Antibody variants against a halobacterial UPF0146 protein

The antibody Fv studied here covers a loop-rich surface of UPF0146 protein SAMN04488065_1324 from Halobacteria, where hydrophobic side chains and exposed backbone lie among glutamates and arginines. All structures and binding changes described are computational predictions, not experimental observations.

Target sequence: MTAPRTDLADRLAAYDRLLEVGVGHRPEVAAALADAGATVTAIDVVDATVPDGVEFVRDDVVARRDAIEGGASPPEHYRVDAVYGLNLPAELQRPVLDVARAVGADFLFTTLGFEEPVVPVERESVGRETLYVARSR

Starting design: VH: QVQLVQSGAEVKKPGASVKVSCKAFGYISWYDAIHWVRQAPGQGLEWVGWIKAGEGKTNYAQKFQGRVTMTRDTSISTAYMELSRLRSDDTAVYYCARVSRYNGGIDIWGQGTMVTVSS VL: DIQMTQSPSSVSASVGDRVTIACRASESVDAFYNWYQQRPGKAPQLLIYAADDLHSGVPSRFSGSGSGTDFTLTINSLQPEDFATYYCQQQYFGSITFGGGTKLEIK

Computed backbone of the complex, before any changes:
Amino acid sequence: MTAPRTDLADRLAAYDRLLEVGVGHRPEVAAALADAGATVTAIDVVDATVPDGVEFVRDDVVARRDAIEGGASPPEHYRVDAVYGLNLPAELQRPVLDVARAVGADFLFTTLGFEEPVVPVERESVGRETLYVARSR
Amino acid sequence: QVQLVQSGAEVKKPGASVKVSCKAFGYISWYDAIHWVRQAPGQGLEWVGWIKAGEGKTNYAQKFQGRVTMTRDTSISTAYMELSRLRSDDTAVYYCARVSRYNGGIDIWGQGTMVTVSS
Amino acid sequence: DIQMTQSPSSVSASVGDRVTIACRASESVDAFYNWYQQRPGKAPQLLIYAADDLHSGVPSRFSGSGSGTDFTLTINSLQPEDFATYYCQQQYFGSITFGGGTKLEIK
């Protein structure tokens, strides 16, 4: 059995600076990206353990989107080339897209399947996974 | 660790309604969905629908549109499925279940609630 | 809705045998595809998720393979505790359907 999401990490390694939204208990993709030389910050509303080489910040991306729309400057860890979410709930797709657009980053995500994407995206097949992409340009 | 505990067995007559409860013990995220799956005696699994624990958005299988209503009470961590205009072929065990946000599988199942519809 | 055709509907096999169970989806479901084991009188239990990933605690004699429309579950070296009914399930784009089930009887 191969490690899951190796192909996904390879695809995301096209970016130098990344923010993972909703890292939870499985930072394997973020770890692989950091090992490949990317700068990776992971956020979640609950505390999570991340390996060396990945920065973790406890943060609520919805509250962050609201603050930025109200005129606040994005924190440094949001100033990235890509924002991505793995198994991202549909409720977070629009808030994260809004943040990504505000900082000029691409937004990439996977889902659990039972929820359709609720934002405009292109689909990519990456190994066995479906990756949804919303480009900043 | 999450557990889902369902209300007890029900016996109903055709034309009646039944409301099954599903109480969660442990952490349920605002973004989690509670699914309902039924199984008639000796038959396979049939998806009924899901409800989002936080927002309460629902999605029902086409077969059940117009007869099923799913609700939840976040204050007591409880989801409900109500099925109306019962027929004898609605006799089944009804399960509530949680989809794992890590892997997308249904990894937490309630114990099931037998609903028997007989005249 | 995406239809799931599962075969065989039942199988008898001996301890130590290799058993293969198949599902076919009416349209591609990518890897949004899971397998469940249901022992008599019990709720189903997740066995394999995302087509071929083993759920925690599932013995390595279980494996999943396939993509798109044709998926298989293989049990290598069948054990007495594997007596159960097995279901495939898809969850592509907000729909969820189960296969009809395969009852595995061990001699």

Numbering is sequential along each chain, and antibody residues are marked heavy or light. Initially, heavy Ala33, His35, Trp50 and Val99 and light Ile96 surround target Phe114, while heavy Lys52 forms salt bridges with target Glu91 and Glu115. Each variant is made from the best design so far and compared with it; mutations carry forward only where stated.

Variant 1. Problem: What does light G94L do in CDR-L3? Solution: It is expected to reduce affinity greatly. Light Gly94 forms a backbone hydrogen bond with target Gly113, and with leucine the antibody cannot be placed reliably. This close backbone approach probably needs glycine's small size or flexibility.

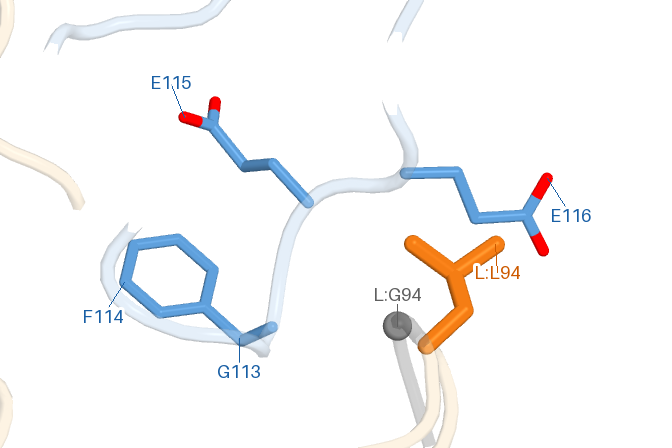
Light G94L is overlaid on the earlier pose near target Gly113 and Phe114, with the old residue gray, the new orange and the target blue. The close-ups each come from a single predicted structure, whose polar contacts are dashed; some don't hold up in repeat predictions, and the text doesn't count them.

Variant 2. Problem: How does heavy N103D + light F93N fare? Solution: The modelled interface improves, and both mutations are kept. Heavy Asn103 grazed target Asn87 and Leu112, whereas aspartate grazes target His25. Light Asn93 retains the backbone bond to target Gly113 but gives up phenylalanine's packing against target Glu116 and Pro117. These contacts do not explain the gain, and neither mutation can be credited alone.

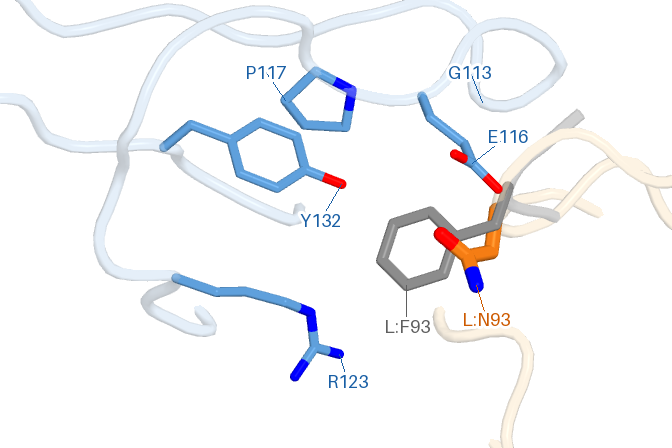
Light F93N is shown beside target Gly113, Glu116 and Pro117.

Variant 3. Problem: What follows from heavy D103I in CDR-H3? Solution: Predicted affinity falls sharply. The aspartate only brushed target His25, yet isoleucine leaves the binding arrangement uncertain. So slight a contact explains little; a branched hydrophobic residue may suit the loop's shape or polar surroundings poorly.

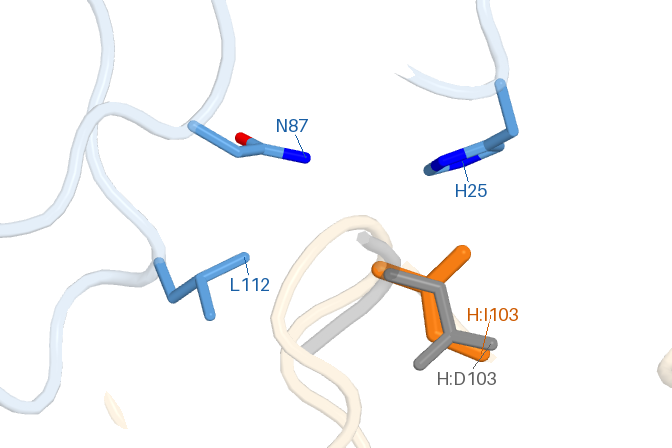
Heavy D103I is superimposed on the earlier pose near target His25, Asn87 and Leu112.

Variant 4. Problem: What is the effect of heavy W50M + G104H? Solution: The modelled interface deteriorates severely, and no dependable complex emerges. Heavy Trp50 lay against target Phe114 and Glu115, and heavy Gly104 just reached target Leu112. Losing the broad aromatic surface, crowding the glycine site, or both could be responsible.

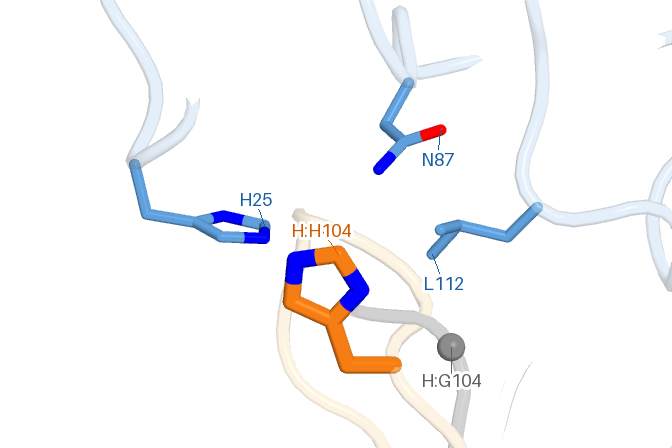
Heavy G104H is laid over the earlier pose beside target His25, Asn87 and Leu112.

Variant 5. Problem: How does the design respond to heavy Y102G? Solution: A large loss of affinity is expected. This CDR-H3 tyrosine rested on target Gly24 and His25, with a backbone hydrogen bond to target Asn87. Glycine removes the ring and probably loosens the loop, which may be why the antibody's placement becomes uncertain.

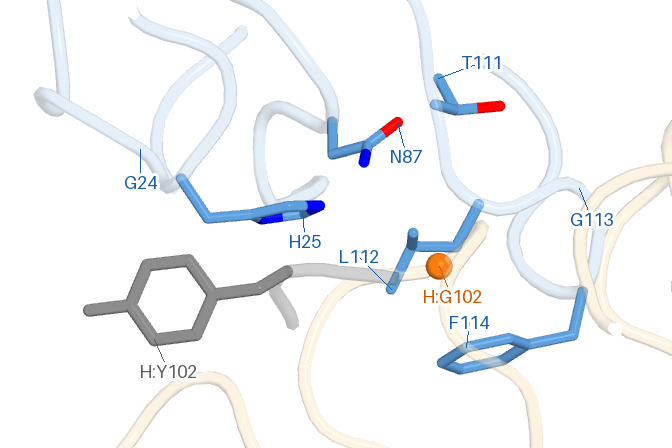
Heavy Y102G is overlaid on the earlier pose near target Gly24, His25 and Asn87.

Variant 6. Problem: What happens with heavy Y31K + light D52E? Solution: The pair is expected to reduce affinity substantially. Heavy Tyr31 in CDR-H1 covered target Pro89, Glu91 and Leu92, but lysine scarcely reaches the last of these. Light Glu52 preserves the salt bridge to target Arg128 and packs against it, while light Ala50 gains a backbone bond to that arginine. Lost tyrosine packing is the likelier cause, though it is not isolated.

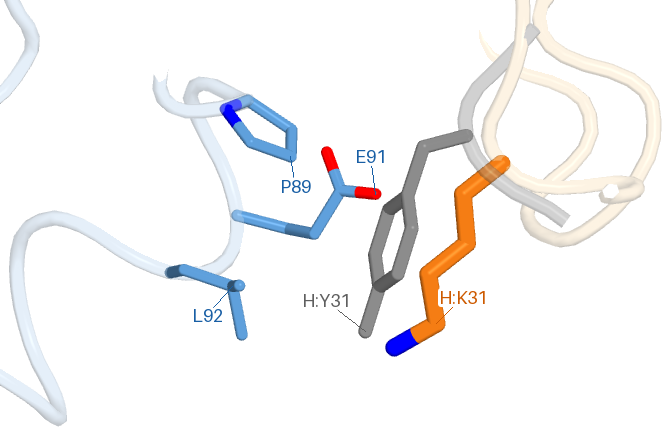
Heavy Y31K appears with target Pro89, Glu91 and Leu92.

Variant 7. Problem: How does heavy A33F + R101L compare? Solution: Predicted affinity is about the same. Heavy Phe33 extends alanine's packing on target Phe114 to Glu115, and heavy Leu101 replaces arginine's glancing contacts with a backbone bond to target Asn87. Elsewhere, heavy Lys57 gains a salt bridge to target Glu115 and light Asn93 meets target Glu116, but light Gln91 loses its backbone bond with target Phe114. Gains and losses may cancel.

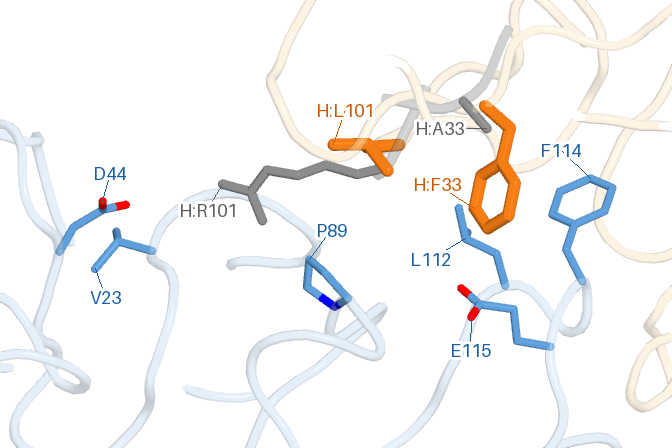
Heavy A33F + R101L is shown with target Pro89, Leu112, Phe114 and Glu115.

Variant 8. Problem: What does heavy Y31W change? Solution: The modelled interface deteriorates. Tryptophan covers target Pro89, Glu91 and Leu92, as tyrosine did, so the contacts alone give no explanation. Tyrosine's size or hydroxyl may better suit this patch at the start of a helix.

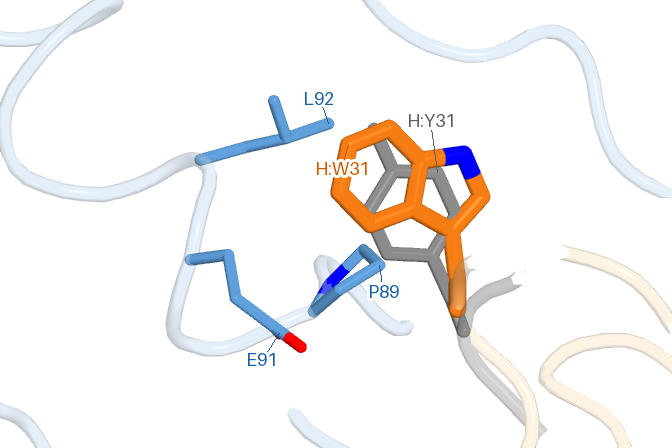
Heavy Y31W is drawn beside target Pro89, Glu91 and Leu92.

Variant 9. Problem: What comes of light Q91I + G94Y? Solution: Affinity is expected to drop steeply, and the bound geometry is uncertain. Light Gln91 hydrogen-bonded to the backbone of target Leu112 and Phe114, as light Gly94 did to target Gly113. Isoleucine lacks glutamine's polar amide, and tyrosine may crowd the target loop, although their separate effects are unknown.

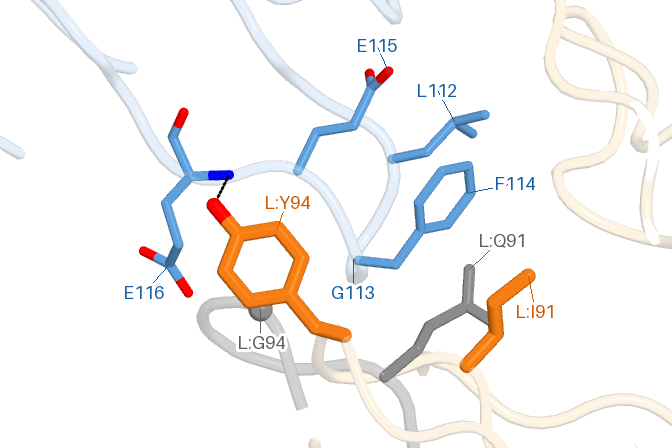
Light Q91I + G94Y appears alongside target Leu112 through Glu116.

Variant 10. Problem: How does the charge reversal heavy E55K fare in CDR-H2? Solution: The modelled interface is about as good as before. Glutamate sat against the like-charged target Glu91, whereas lysine finds no lasting partner. Heavy Tyr102 gains a hydrogen bond to target Asp44, and heavy Asp103 and light Tyr49 engage target Arg26. Lost packing may offset the relief from repulsion, but why the added bonds bring no benefit is unclear.

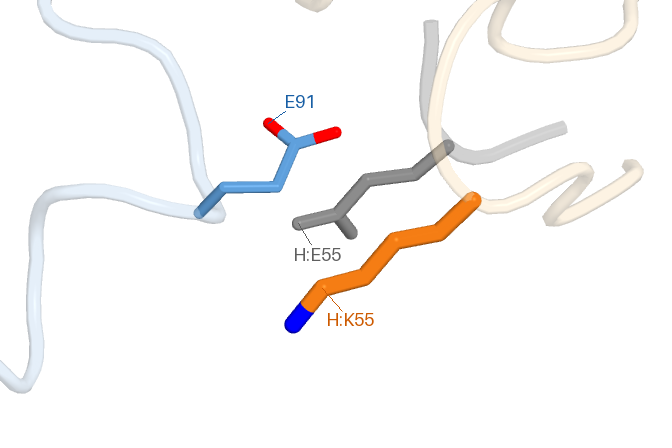
Heavy E55K is shown near target Glu91.

Variant 11. Problem: What does light A51L do in CDR-L2? Solution: Expected affinity is essentially unchanged. Alanine and leucine both merely skim target Arg128, so the added hydrophobic bulk apparently finds little to cover.

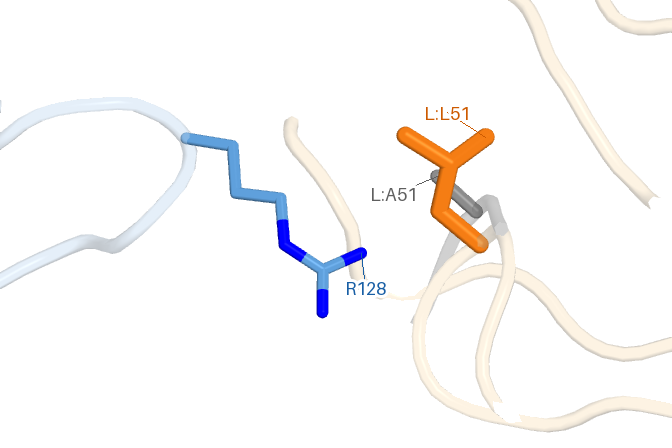
Light A51L is drawn with target Arg128.

Variant 12. Problem: What results from heavy I106M in CDR-H3? Solution: It is expected to enhance affinity and is carried forward. Neither side chain contacts the target consistently, but heavy Tyr102 now packs against and hydrogen-bonds to target Asp44, and heavy Asp103 forms a salt bridge with target Arg26. Unbranched methionine may help the loop settle. Similar bonds arose without benefit in variant 10, so they are at most a partial explanation.

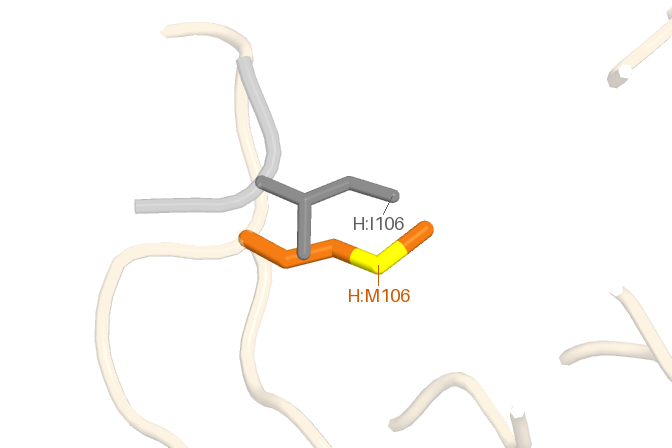
Heavy I106M is shown with no target residue close enough to draw.

Variant 13. Problem: How does heavy G104K affect the design? Solution: The modelled interface deteriorates greatly. Glycine lightly touched target Leu112, and lysine yields no trustworthy placement. Together with variant 4, this suggests that the site lacks room or needs a backbone shape that favors glycine.

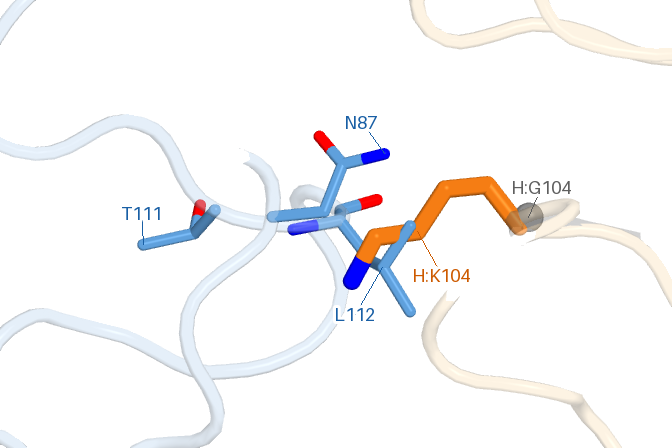
Heavy G104K is superimposed on the earlier pose near target Asn87, Thr111 and Leu112.

Variant 14. Problem: What is the effect of light F32Y in CDR-L1? Solution: The modelled interface improves, making this the best design so far. The ring still lies on target Leu112 and Gly113, and tyrosine adds packing against target Glu129 and a hydrogen bond to the backbone of target Thr130. Light Asp30 also gains contact with target Arg128. The hydroxyl plausibly supplies a polar anchor at no cost in packing.

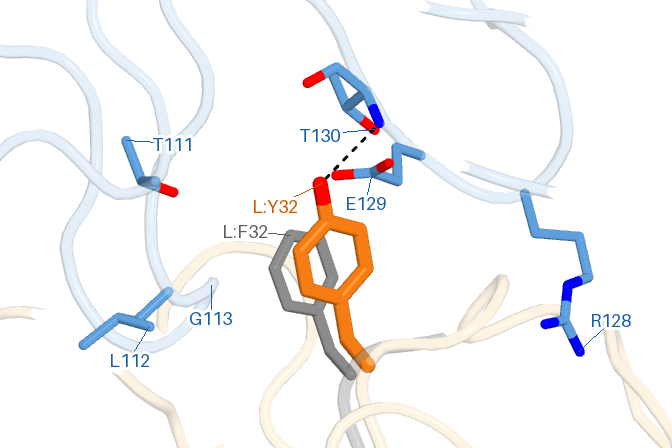
Light F32Y appears with target Leu112, Gly113, Glu129 and Thr130.

Variant 15. Problem: What happens with heavy R101Y + D103I? Solution: The combination is expected to reduce affinity. Heavy Tyr101 rests on target Pro89 as arginine did, but heavy Ile103 forfeits the salt bridge to target Arg26, and heavy Tyr102 loses hold of target Gly24 and Asp44. New contacts, including hydrogen bonds from heavy Trp50 to target Phe114 and light Asn93 to target Tyr132, do not compensate. Variant 3 points to isoleucine as the probable cause.

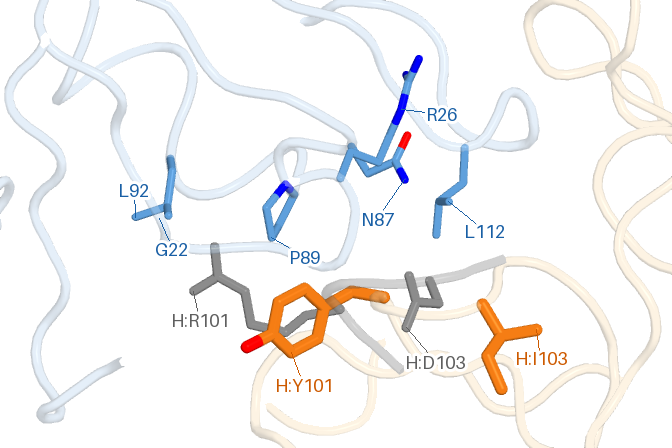
Heavy R101Y + D103I is shown near target Arg26, Asn87, Pro89 and Leu112.

Variant 16. Problem: How does light Y92F fare in CDR-L3? Solution: Predicted affinity holds roughly steady. The hydrogen bond to target Arg123 disappears, leaving phenylalanine in faint contact with target Gly113 and Thr130. That bond seems to contribute little, perhaps because water can replace it.

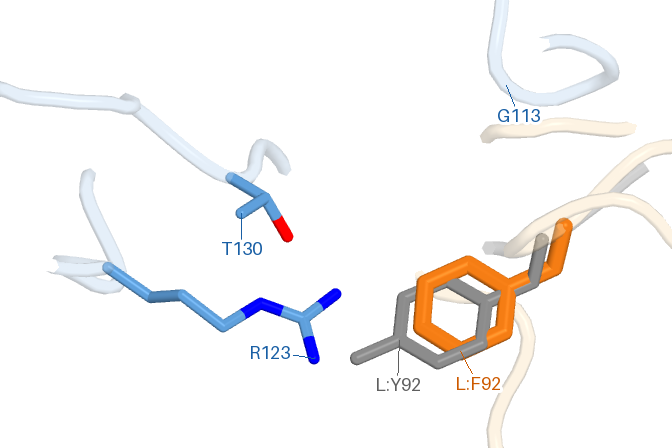
Light Y92F is drawn beside target Gly113, Arg123 and Thr130.

The best design overall is variant 14, carrying heavy N103D + I106M and light F32Y + F93N. Its interface is modelled with confidence, and its predicted binding is far better than that of the starting design.

Final design: VH: QVQLVQSGAEVKKPGASVKVSCKAFGYISWYDAIHWVRQAPGQGLEWVGWIKAGEGKTNYAQKFQGRVTMTRDTSISTAYMELSRLRSDDTAVYYCARVSRYDGGMDIWGQGTMVTVSS VL: DIQMTQSPSSVSASVGDRVTIACRASESVDAYYNWYQQRPGKAPQLLIYAADDLHSGVPSRFSGSGSGTDFTLTINSLQPEDFATYYCQQQYNGSITFGGGTKLEIK

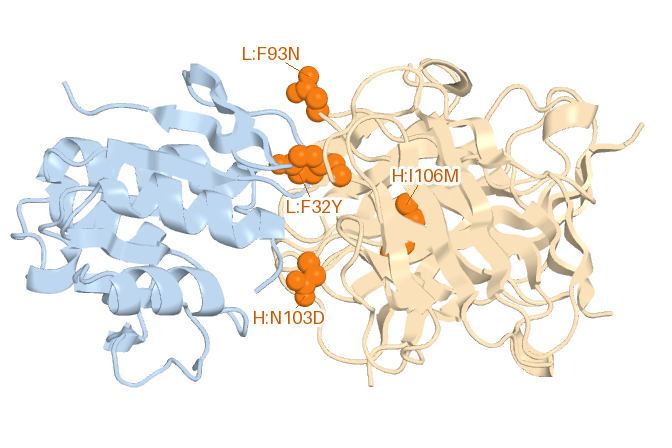
The whole final complex shows the target in pale blue and the antibody in pale orange, with side chains that differ from the start as orange spheres.

For this target, the predictions favor a largely hydrophobic pocket around its Phe114, built from heavy Ala33, His35, Trp50 and Val99 and light Ile96, with light Gln91, Asn93 and Gly94 bonding to the adjacent target backbone. They favor tyrosine at heavy 31 for packing, and at heavy 102 and light 32 for both packing and hydrogen bonds. Complementary charges surround this core: heavy Lys52 meets target Glu91 and Glu115, heavy Asp103 and light Asp53 meet target Arg26, and light Asp52 meets target Arg128. Methionine is preferred to isoleucine at heavy 106, apparently for indirect support.

Heavy 55, light 51 and light 92 tolerate the substitutions tried. The predictions argue against bulky replacements for light Gly94 or heavy Gly104, isoleucine at heavy 103, removing the ring of heavy Tyr102, and enlarging that of heavy Tyr31.